# Editing a nanobody against a DUF6878 protein

The target was a DUF6878 domain-containing protein from Planctomycetia, possibly just one domain of it, and the starting design was a 114-residue nanobody. None of these binders was made or tested, so every structure and binding effect is a prediction.

Target sequence: MTDSDSAADWMTAYQERLERERTEARQAMGKACDALDELGVTAVRIEYDGYGDSGAVEGVTATGPAGDVAIPADLREELISAAERLLPDGWENNTGAFGELVLDVAHRRLTREHNWRVETSEYDEEVWEL

Starting nanobody: QVQLVESGGGLVQAGGSLRLSCAASGSIRINSSVGWYRQAPGKQRELVAAIFSSDTTKYADSVKGRFTLSRDNAKNTVYLQMNSLKPEDTAVYYCNVFEDGNYWGQGTQVTVSS

The two are predicted to dock like this:
């Protein structure tokens, strides 16, 4: 095996691992819909925020026709774990990102509403005559 | 609309240097994994350098010590500095960004004359 042959392997392996994790996370969200439906939940909102190489899910809100629905802690943790695996690679780095995943339980549809933070600068000038 | 734009290619004599740029626009961010690939006529496309979301870099042995990959997050741009160029480095160079999926630029030609 030459060194150039193994170079392609490590990028391909990295990308394939991420795709597997995303597939498993989507499947976990689908399975969670069964449990959520039994609890009367129609939607789940999973909010996240990351900056400076640090980030987290900040909130999980489950709702039904009459408002907020409490969900078991282990189901909440499963939803958080799946959500984290569905965020873009490197999402929390530098200026980071924020957003939410919205799980429509009845239609088994997951939507990610994602916002990248971008840096800008504004010019200012002051002149002194000495 | 999302694009990757490579630039910095050209004709250079052996031993020379070039700096390739890969500028991402739209919703593509270079926070993720970025690879530089090259394809010479009649050959398979090969990965020559990669930078991961952790900022870890890796290089093909054929370019180690000669090529340096870096990124500028403020400009959403990745660079490939190519030094001590050899005729065998002649190829079309492609930028690949992996985020939610794979994004590719259209490539920039690098030609190294002996």
């Amino acid at each position: 095996m030459t060194d150039s042959d193994s170079a392609a392997d490590w990028m391909t392996a990295y990308q394939e691992r991420l795709e597997r994790e995303r597939t498993e996370a989507r499947q976990a969200m689908g399975k969670a819909c069964d449990a959520l439906d039994e609890l009367g939940v129609t939607a789940v909102r999973i909010e996240y925020d990351g900056y400076g190489d640090s980030g987290a899910v900040e909130g999980v809100t489950a709702t039904g026709p009459a408002g907020d629905v409490a969900i078991p802690a282990d189901l909440r943790e499963e939803l958080i774990s799946a959500a984290e695996r569905l965020l873009p690679d490197g999402w929390e780095n530098n200026t980071g990102a924020f957003g939410e995943l919205v799980l429509d339980v009845a239609h088994r549809r997951l939507t990610r509403e994602h916002n990248w933070r971008v840096e800008t600068s504004e010019y200012d000038e002051e002149v002194w005559e000495l | 609309q999302v694009q990757l734009v490579e630039s910095g290619g050209g004709l250079v004599q052996a031993g020379g240097s070039l700096r390739l740029s890969c500028a991402a626009s739209g919703s593509i961010r270079i926070n993720s994994s970025v690879g530089w690939y090259r394809q010479a006529p009649g050959k398979q496309r090969e990965l020559v350098a990669a930078i991961f979301s952790s900022d870890t870099t890796k290089y093909a042995d054929s370019v180690k010590g000669r090529f340096t990959l870096s990124r500028d997050n403020a400009k959403n741009t990745v660079y490939l500095q190519m030094n001590s160029l050899k005729p065998e480095d002649t190829a079309v160079y492609y930028c690949n960004v992996f985020e939610d999926g794979n994004y590719w630029g259209q490539g920039t030609q690098v030609t190294v004359s002996s």

Residues are numbered sequentially along each chain, not by an antibody scheme.

The nanobody lay across a helical stretch of the target and the loops beside it. Its CDR2 and framework Leu47 covered the helix around target Trp10, Met11 and Tyr14, while CDR3 reached further along, to Gln15, Leu18, Glu19 and Arg22. CDR1 met the target's loop at Asp89 to Asn93 and a strand at Trp116. A script made each variant by editing the template, meaning the best design so far, which at first was this one.

1. Ser27Trp + Phe98Leu + Asn102Leu. In CDR1, Ser27 had grazed target Trp116. In CDR3, Phe98 had rested on target Gln15, Leu18 and Glu19, with Asn102 just reaching Gln15. Predicted binding was sharply reduced, and the template stayed. No reliable pose emerged, so the cause is uncertain: tryptophan may have been too bulky, or leucine a poor substitute for a broad ring.

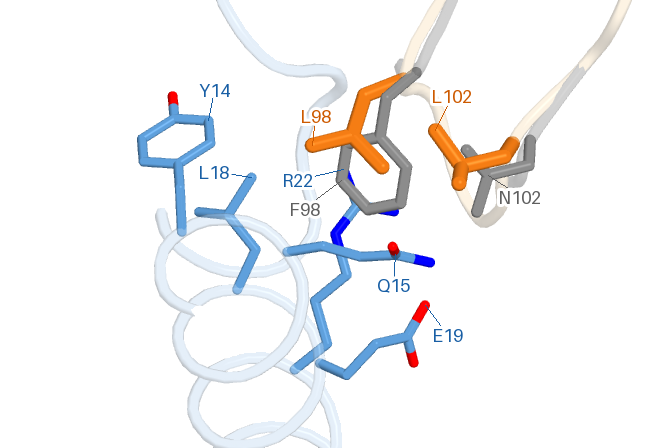
Phe98Leu and Asn102Leu near target Gln15, Leu18 and Glu19, with old side chains gray, new ones orange and target residues blue. Only one of the repeated predictions is pictured each time, with dashes for its possible hydrogen bonds; the discussion ignores those that don't recur across predictions.

2. Asn31Thr + Phe52Asn + Glu99Ser. Asn31 in CDR1 had touched target Gly90 and Trp116 and hydrogen-bonded to the backbone of Asn93. Phe52 in CDR2 had covered target Trp10, Met11 and Tyr14, while Glu99 in CDR3 lay against target Pro88, its backbone bonded to Arg22. Predicted binding improved, making this the template. Thr31 sat against target Asn93 and bonded to it through its own backbone, Asn52 kept Trp10 and Tyr14, and Ser99 brushed Asp89. Binder Thr56 also gained contact with Trp10. Removing a negative charge near Asp89 may have helped, though no edit can be credited alone.

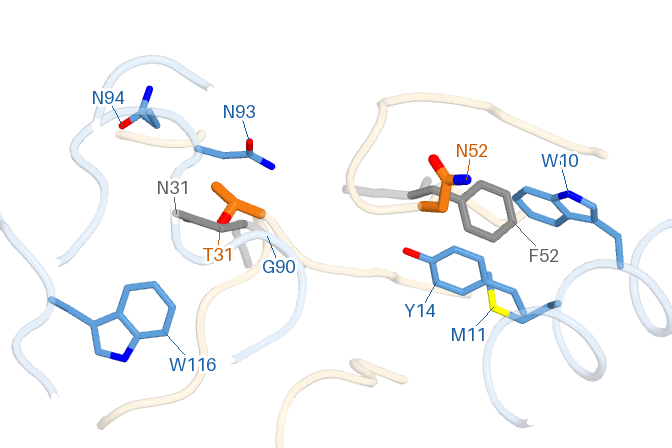
Asn31Thr and Phe52Asn with target Trp10, Tyr14, Asn93 and Trp116.

3. Ile51Val + Lys58Arg. Within CDR2, Ile51 had only skimmed target Trp10 and Met11, while Lys58 leaned on Ala7 and Trp10. The pair was expected to enhance affinity and was carried forward. Both new residues touched the same partners as before, so the contacts do not explain the gain. Arginine's flat, charged tip often lies well against tryptophan, which is one possibility.

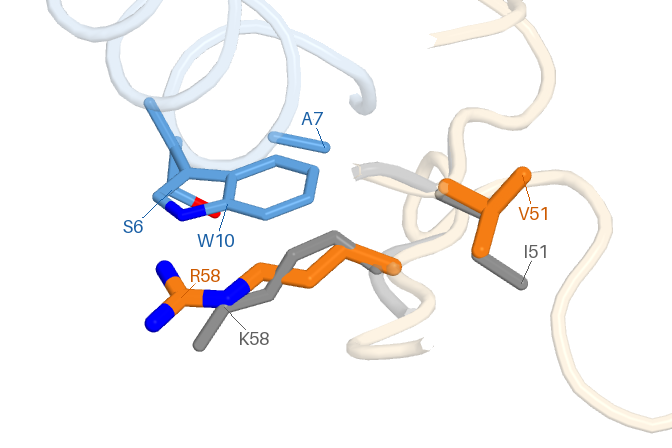
Lys58Arg and Ile51Val beside target Ala7 and Trp10.

4. Ser32Thr + Phe98Met. Ser32 in CDR1 had sat against target Asp89, and Phe98 had spanned Gln15, Leu18 and Glu19. These edits were expected to hurt badly and were dropped. Thr32 still touched target Asp89, but Met98 held only Gln15. Hydrogen bonds from binder Ser33 to target Asp89 and binder Asn96 to target Gln15 also vanished. A flexible methionine probably covered the helix less well than the ring.

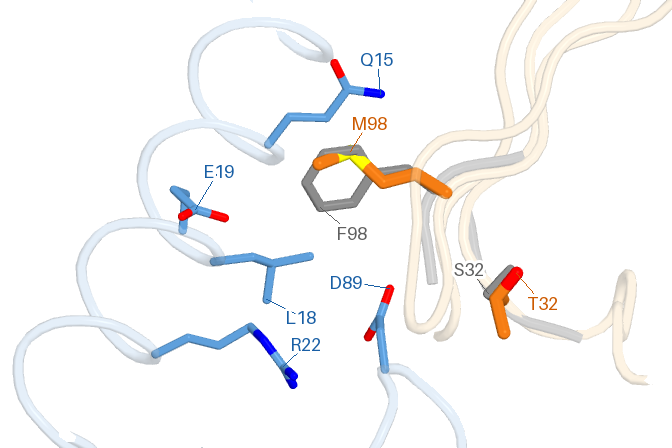
Phe98Met and Ser32Thr with target Gln15, Leu18, Glu19 and Asp89.

5. Asn52Ala + Ser53Lys + Asn96His. Asn52 had contacted target Trp10 and Tyr14. Its neighbor Ser53 had hydrogen-bonded to target Tyr14 and Asp89 and, through its backbone, to Asn93, while Asn96 in CDR3 bonded to target Gln15. Predicted binding fell steeply, leaving the template in place. The complex could not be modelled with confidence. Lysine might seem a match for Asp89, but was plausibly too long for the serine's niche.

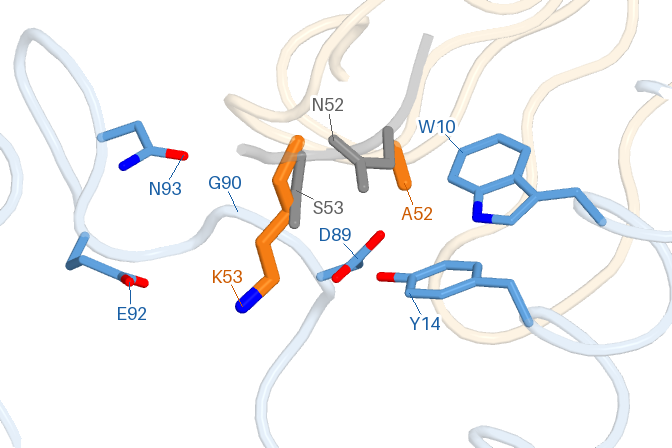
Ser53Lys and Asn52Ala near target Trp10, Tyr14, Asp89 and Asn93.

6. Ala50Ile + Arg58Leu. Ala50 in CDR2 had rested on target Met11, and Arg58 on Ala7 and Trp10. The variant was expected to reduce affinity greatly and was discarded. It gave no dependable pose. Although this patch is hydrophobic, a branched isoleucine may not have fitted where a methyl group already reached the target, and the arginine was lost too.

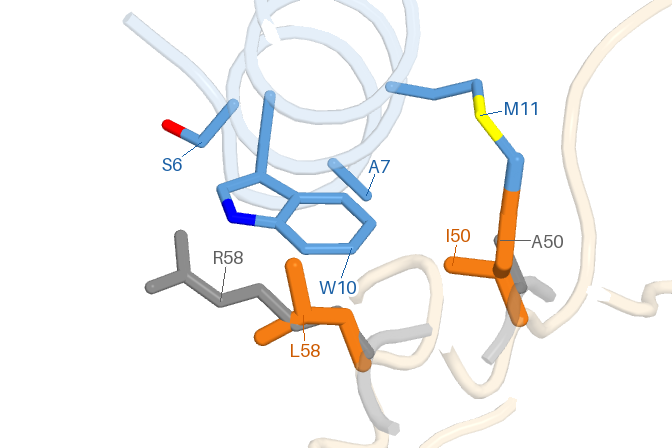
Ala50Ile and Arg58Leu beside target Ala7, Trp10 and Met11.

7. Thr56Ile + Arg58Lys + Phe98Thr. Thr56 and Arg58 had both pressed on target Trp10, with Arg58 also reaching Ala7, and Phe98 had covered Gln15, Leu18 and Glu19. Predicted binding was reduced, so the template held. Ile56 only grazed target Trp10, and Lys58 lost Ala7. Thr98 hydrogen-bonded to target Gln15 and touched Asp89 but gave up Leu18 and Glu19. New polar contacts apparently did not repay the thinner coverage of the helix.

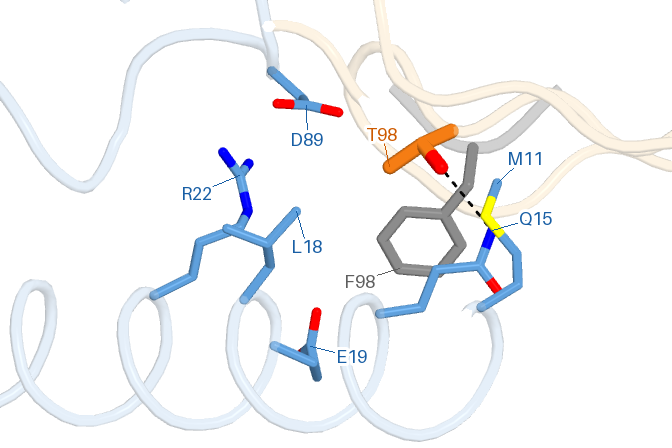
Phe98Thr with target Gln15, Leu18, Glu19 and Asp89.

8. Ser99Asp + Asp100His. In the template's CDR3, the Ser99 backbone had bonded to target Arg22, while Asp100 touched Pro88 and formed a salt bridge with Arg112. The changes were expected to hurt and were not kept. Asp99 merely brushed target Arg22 and Asp89, and His100 had only faint contact with Glu19, Arg22 and Arg112. Shifting the negative charge by one position cost the salt bridge and may have brought it too near Asp89.

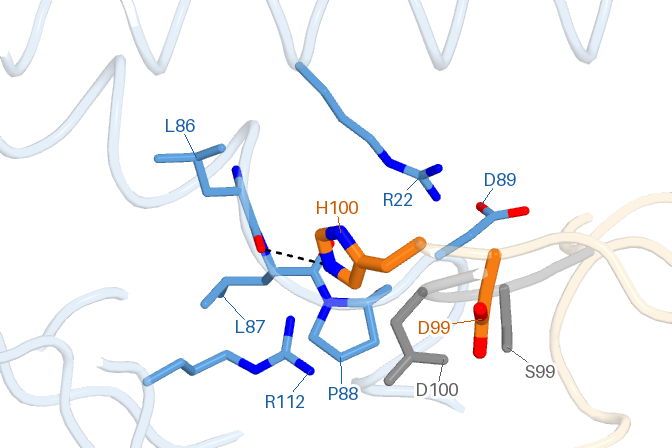
Asp100His and Ser99Asp with target Arg22, Pro88, Asp89 and Arg112.

9. Thr31Leu + Arg58Asn. Thr31 had lain against target Asn93 with a backbone hydrogen bond to it, and Arg58 had bridged Ala7 and Trp10. Expected affinity declined, and the template remained. Leu31 spread over target Asn93, Asn94 and Trp116 but lost the hydrogen bond, while the shorter Asn58 reached only Trp10. The wider contact at position 31 seemingly could not offset those losses.

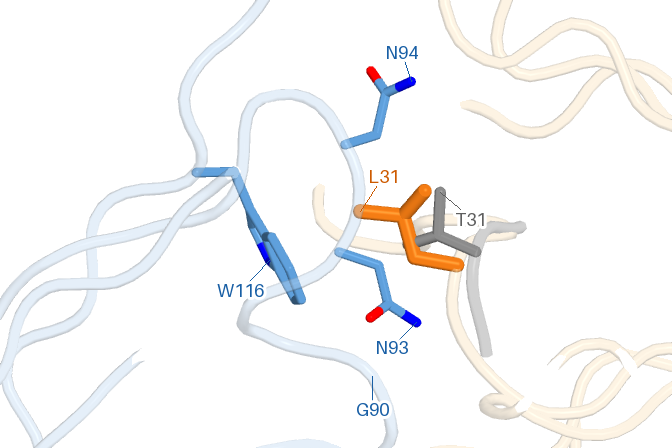
Thr31Leu near target Asn93, Asn94 and Trp116.

10. Arg58Val + Tyr59Phe. Arg58 had rested on target Ala7 and Trp10, and its CDR2 neighbor Tyr59 had just reached Ala7. Predicted binding was reduced, and neither edit was retained. Val58 kept both partners and Phe59 skimmed target Asp3 and Ala7, though binder Ser33 lost target Met11. The contacts explain little here, but arginine may offer Trp10 something that a small hydrophobic group cannot.

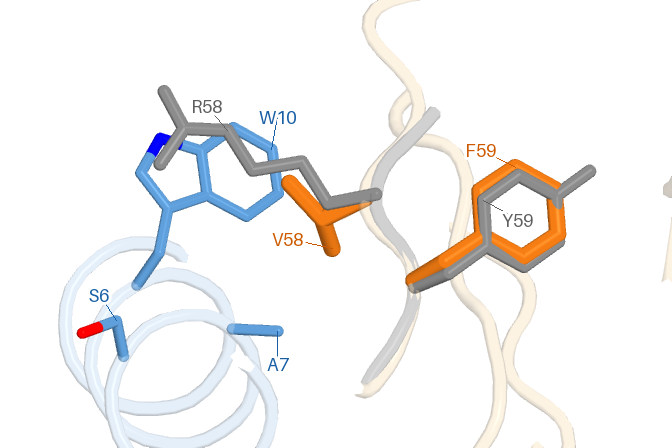
Arg58Val and Tyr59Phe beside target Ala7 and Trp10.

11. Ser53Phe + Ser99Asp. Ser53 had linked target Tyr14 with Asp89 and Asn93, and the Ser99 backbone had bonded to Arg22. A large loss of affinity was predicted, so the template stood. No trustworthy pose was found. Ser99Asp had appeared in variant 8 with a milder loss, which casts suspicion on phenylalanine, a bulky side chain with no hydroxyl to offer.

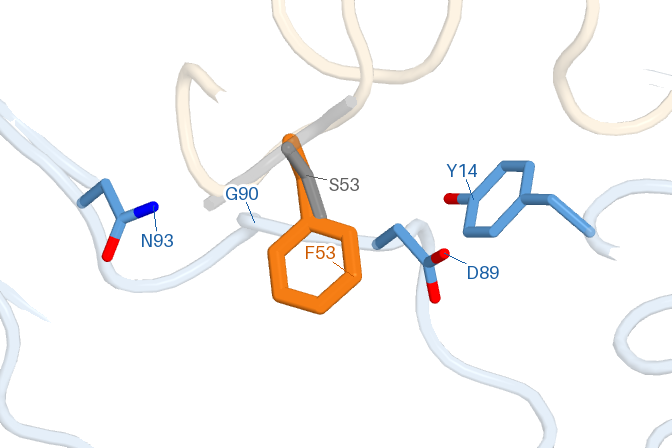
Ser53Phe near target Tyr14, Asp89 and Asn93.

12. Ser33Ala + Val34Ile. In CDR1, Ser33 had touched target Met11 and Tyr14, its backbone bonded to Asp89, while Val34 had no consistent target contact. This pair was expected to help, and it became the template. Ala33 preserved the serine's contacts, and Ile34 just reached target Met11. Binder Ala50 gained target Trp10, and binder Ser99 formed a backbone-to-backbone hydrogen bond with target Asp89. A methyl group may suit the nonpolar surface of Met11 and Tyr14 better than a hydroxyl, although isoleucine could also have contributed.

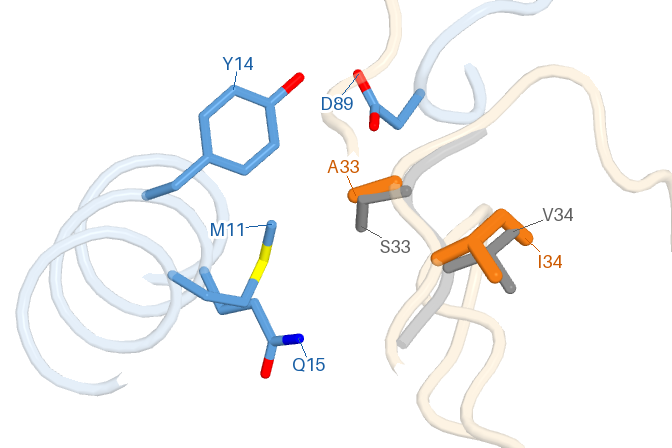
Ser33Ala and Val34Ile with target Met11, Tyr14 and Asp89.

13. Thr56Ala + Arg58Thr. Both old residues had lain against target Trp10, and Arg58 had also touched Ala7. Predicted binding was reduced, and the variant was set aside. Ala56 hardly reached target Trp10, while Thr58 kept it but lost Ala7. Shortening both side chains probably left the tryptophan less well covered.

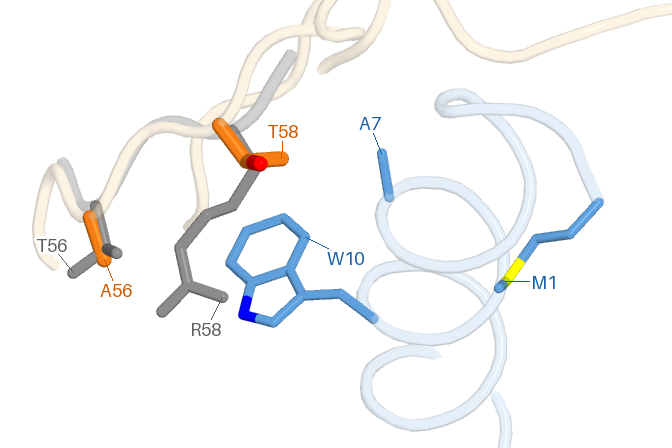
Arg58Thr and Thr56Ala beside target Ala7 and Trp10.

14. Ser27Trp + Ser32Tyr + Tyr59Met. By now the Ser27 backbone was hydrogen-bonded to target Trp116, while Ser32 sat against Asp89 and Tyr59 grazed Ala7. The trio was expected to hurt severely, and the template stayed. As in variant 1, which shared Ser27Trp, the binder could not be placed reliably. Either large aromatic may have crowded CDR1.

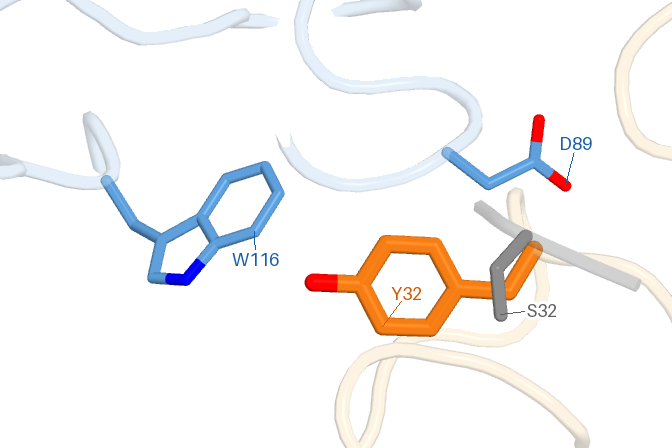
Ser32Tyr near target Asp89 and Trp116.

15. Arg58Val + Ser99Arg. Arg58 had contacted target Ala7 and Trp10, and Ser99 had bonded through its backbone to Arg22 and Asp89. Predicted binding was greatly reduced, and the edits were dropped. Val58 kept its partners, but Arg99 lost those bonds and rested on target Pro88. Binder Asn96 also lost its bond to target Gln15. Arg58Val had accompanied a smaller loss in variant 10, on an earlier template, so a long, positive side chain near target Arg22 may have unsettled CDR3.

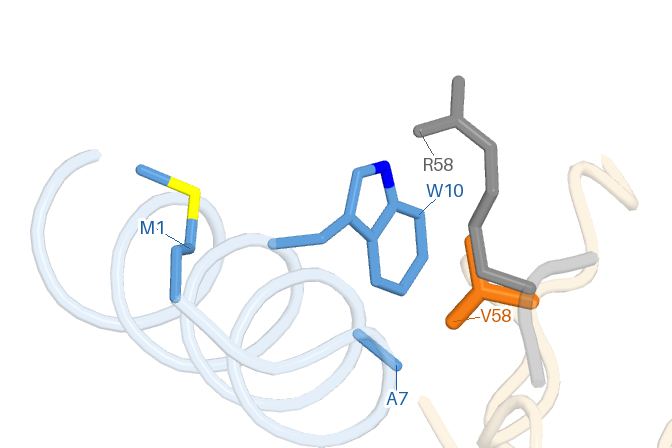
Arg58Val beside target Ala7 and Trp10.

16. Ala33Leu + Ser53Pro + Phe98Gln. Ala33 had touched target Met11 and Tyr14, Ser53 had bonded to Tyr14, Asp89 and Asn93, and Phe98 had covered Gln15, Leu18 and Glu19. Expected affinity dropped a long way, and the template was retained. Leu33 added target Trp10, but Pro53 only rested on Asp89 and Gly90, and Gln98 bonded to Gln15 while losing Leu18 and Glu19. Proline has neither a hydroxyl nor a backbone NH, which likely explains the missing hydrogen bonds at position 53.

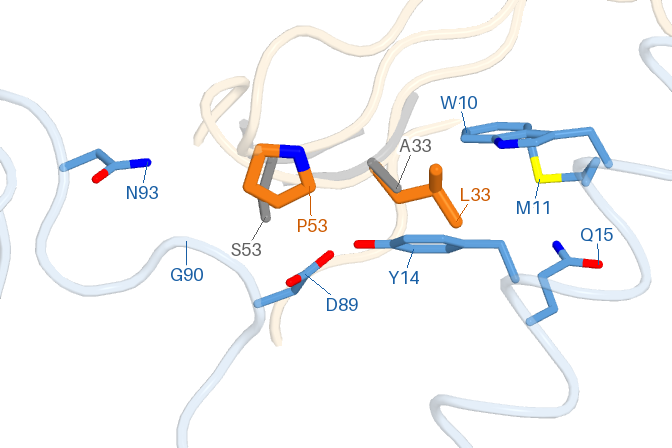
Ser53Pro and Ala33Leu with target Trp10, Met11, Tyr14 and Asp89.

17. Ser27Leu + Arg29Lys + Ala50Tyr. The Ser27 backbone had bonded to target Trp116, against which Arg29 in CDR1 also lay, and Ala50 had touched Trp10 and Met11. The combination was expected to reduce affinity sharply and was not kept. Leu27 lost the bond and only skimmed target Trp116, while Lys29 and Tyr50 kept their partners. That alone hardly explains so large a loss, but crowding at position 50 would fit variant 6 as well.

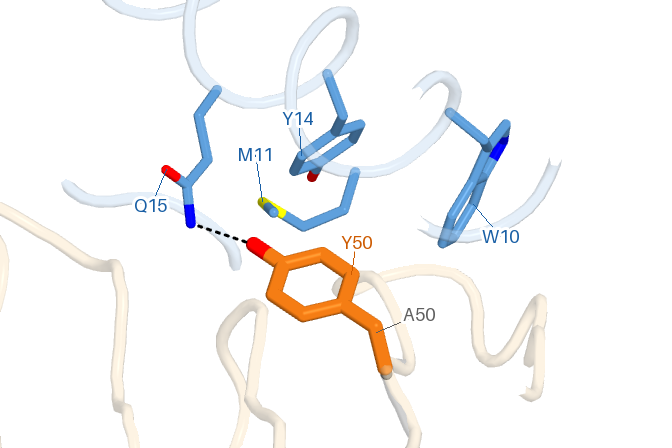
Ala50Tyr near target Trp10, Met11 and Tyr14.

The best design overall was variant 12, carrying Asn31Thr + Ser33Ala + Val34Ile + Ile51Val + Phe52Asn + Lys58Arg + Glu99Ser. Its predicted binding was much improved over the start, and its interface was modelled with confidence.

Final nanobody: QVQLVESGGGLVQAGGSLRLSCAASGSIRITSAIGWYRQAPGKQRELVAAVNSSDTTRYADSVKGRFTLSRDNAKNTVYLQMNSLKPEDTAVYYCNVFSDGNYWGQGTQVTVSS

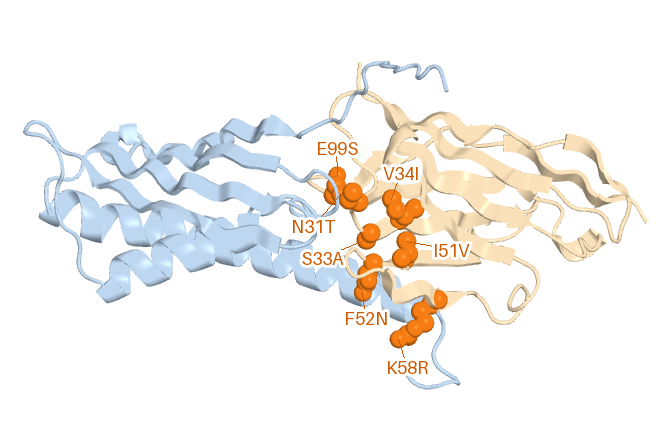
The whole final complex, with the target pale blue, the binder pale orange and side chains that differ from the start as orange spheres.

Edits always came in groups, so the preferences at single positions are inferences. Around the target's Trp10, Met11 and Tyr14, the predictions favor compact binder residues: alanine at 33 and 50, asparagine at 52 and threonine at 56, with a long arginine at 58 across target Ala7 and Trp10. Further along the helix, they favor the ring of binder Phe98 over target Gln15, Leu18 and Glu19, with binder Asn96 bonding to Gln15.

At the target's loop from Asp89 to Asn93, they favor small polar side chains: threonine at 31 and serine at 32, 53 and 99, with binder Ser53 tying that loop to target Tyr14. Binder Asp100 supplies the negative charge for target Arg112, while binder Ser27 and Arg29 meet target Trp116.

The predictions argue against added bulk at binder positions 27, 32, 50 and 53, a charged side chain at 99, shortening Arg58, and giving up the ring at 98 or the acid at 100.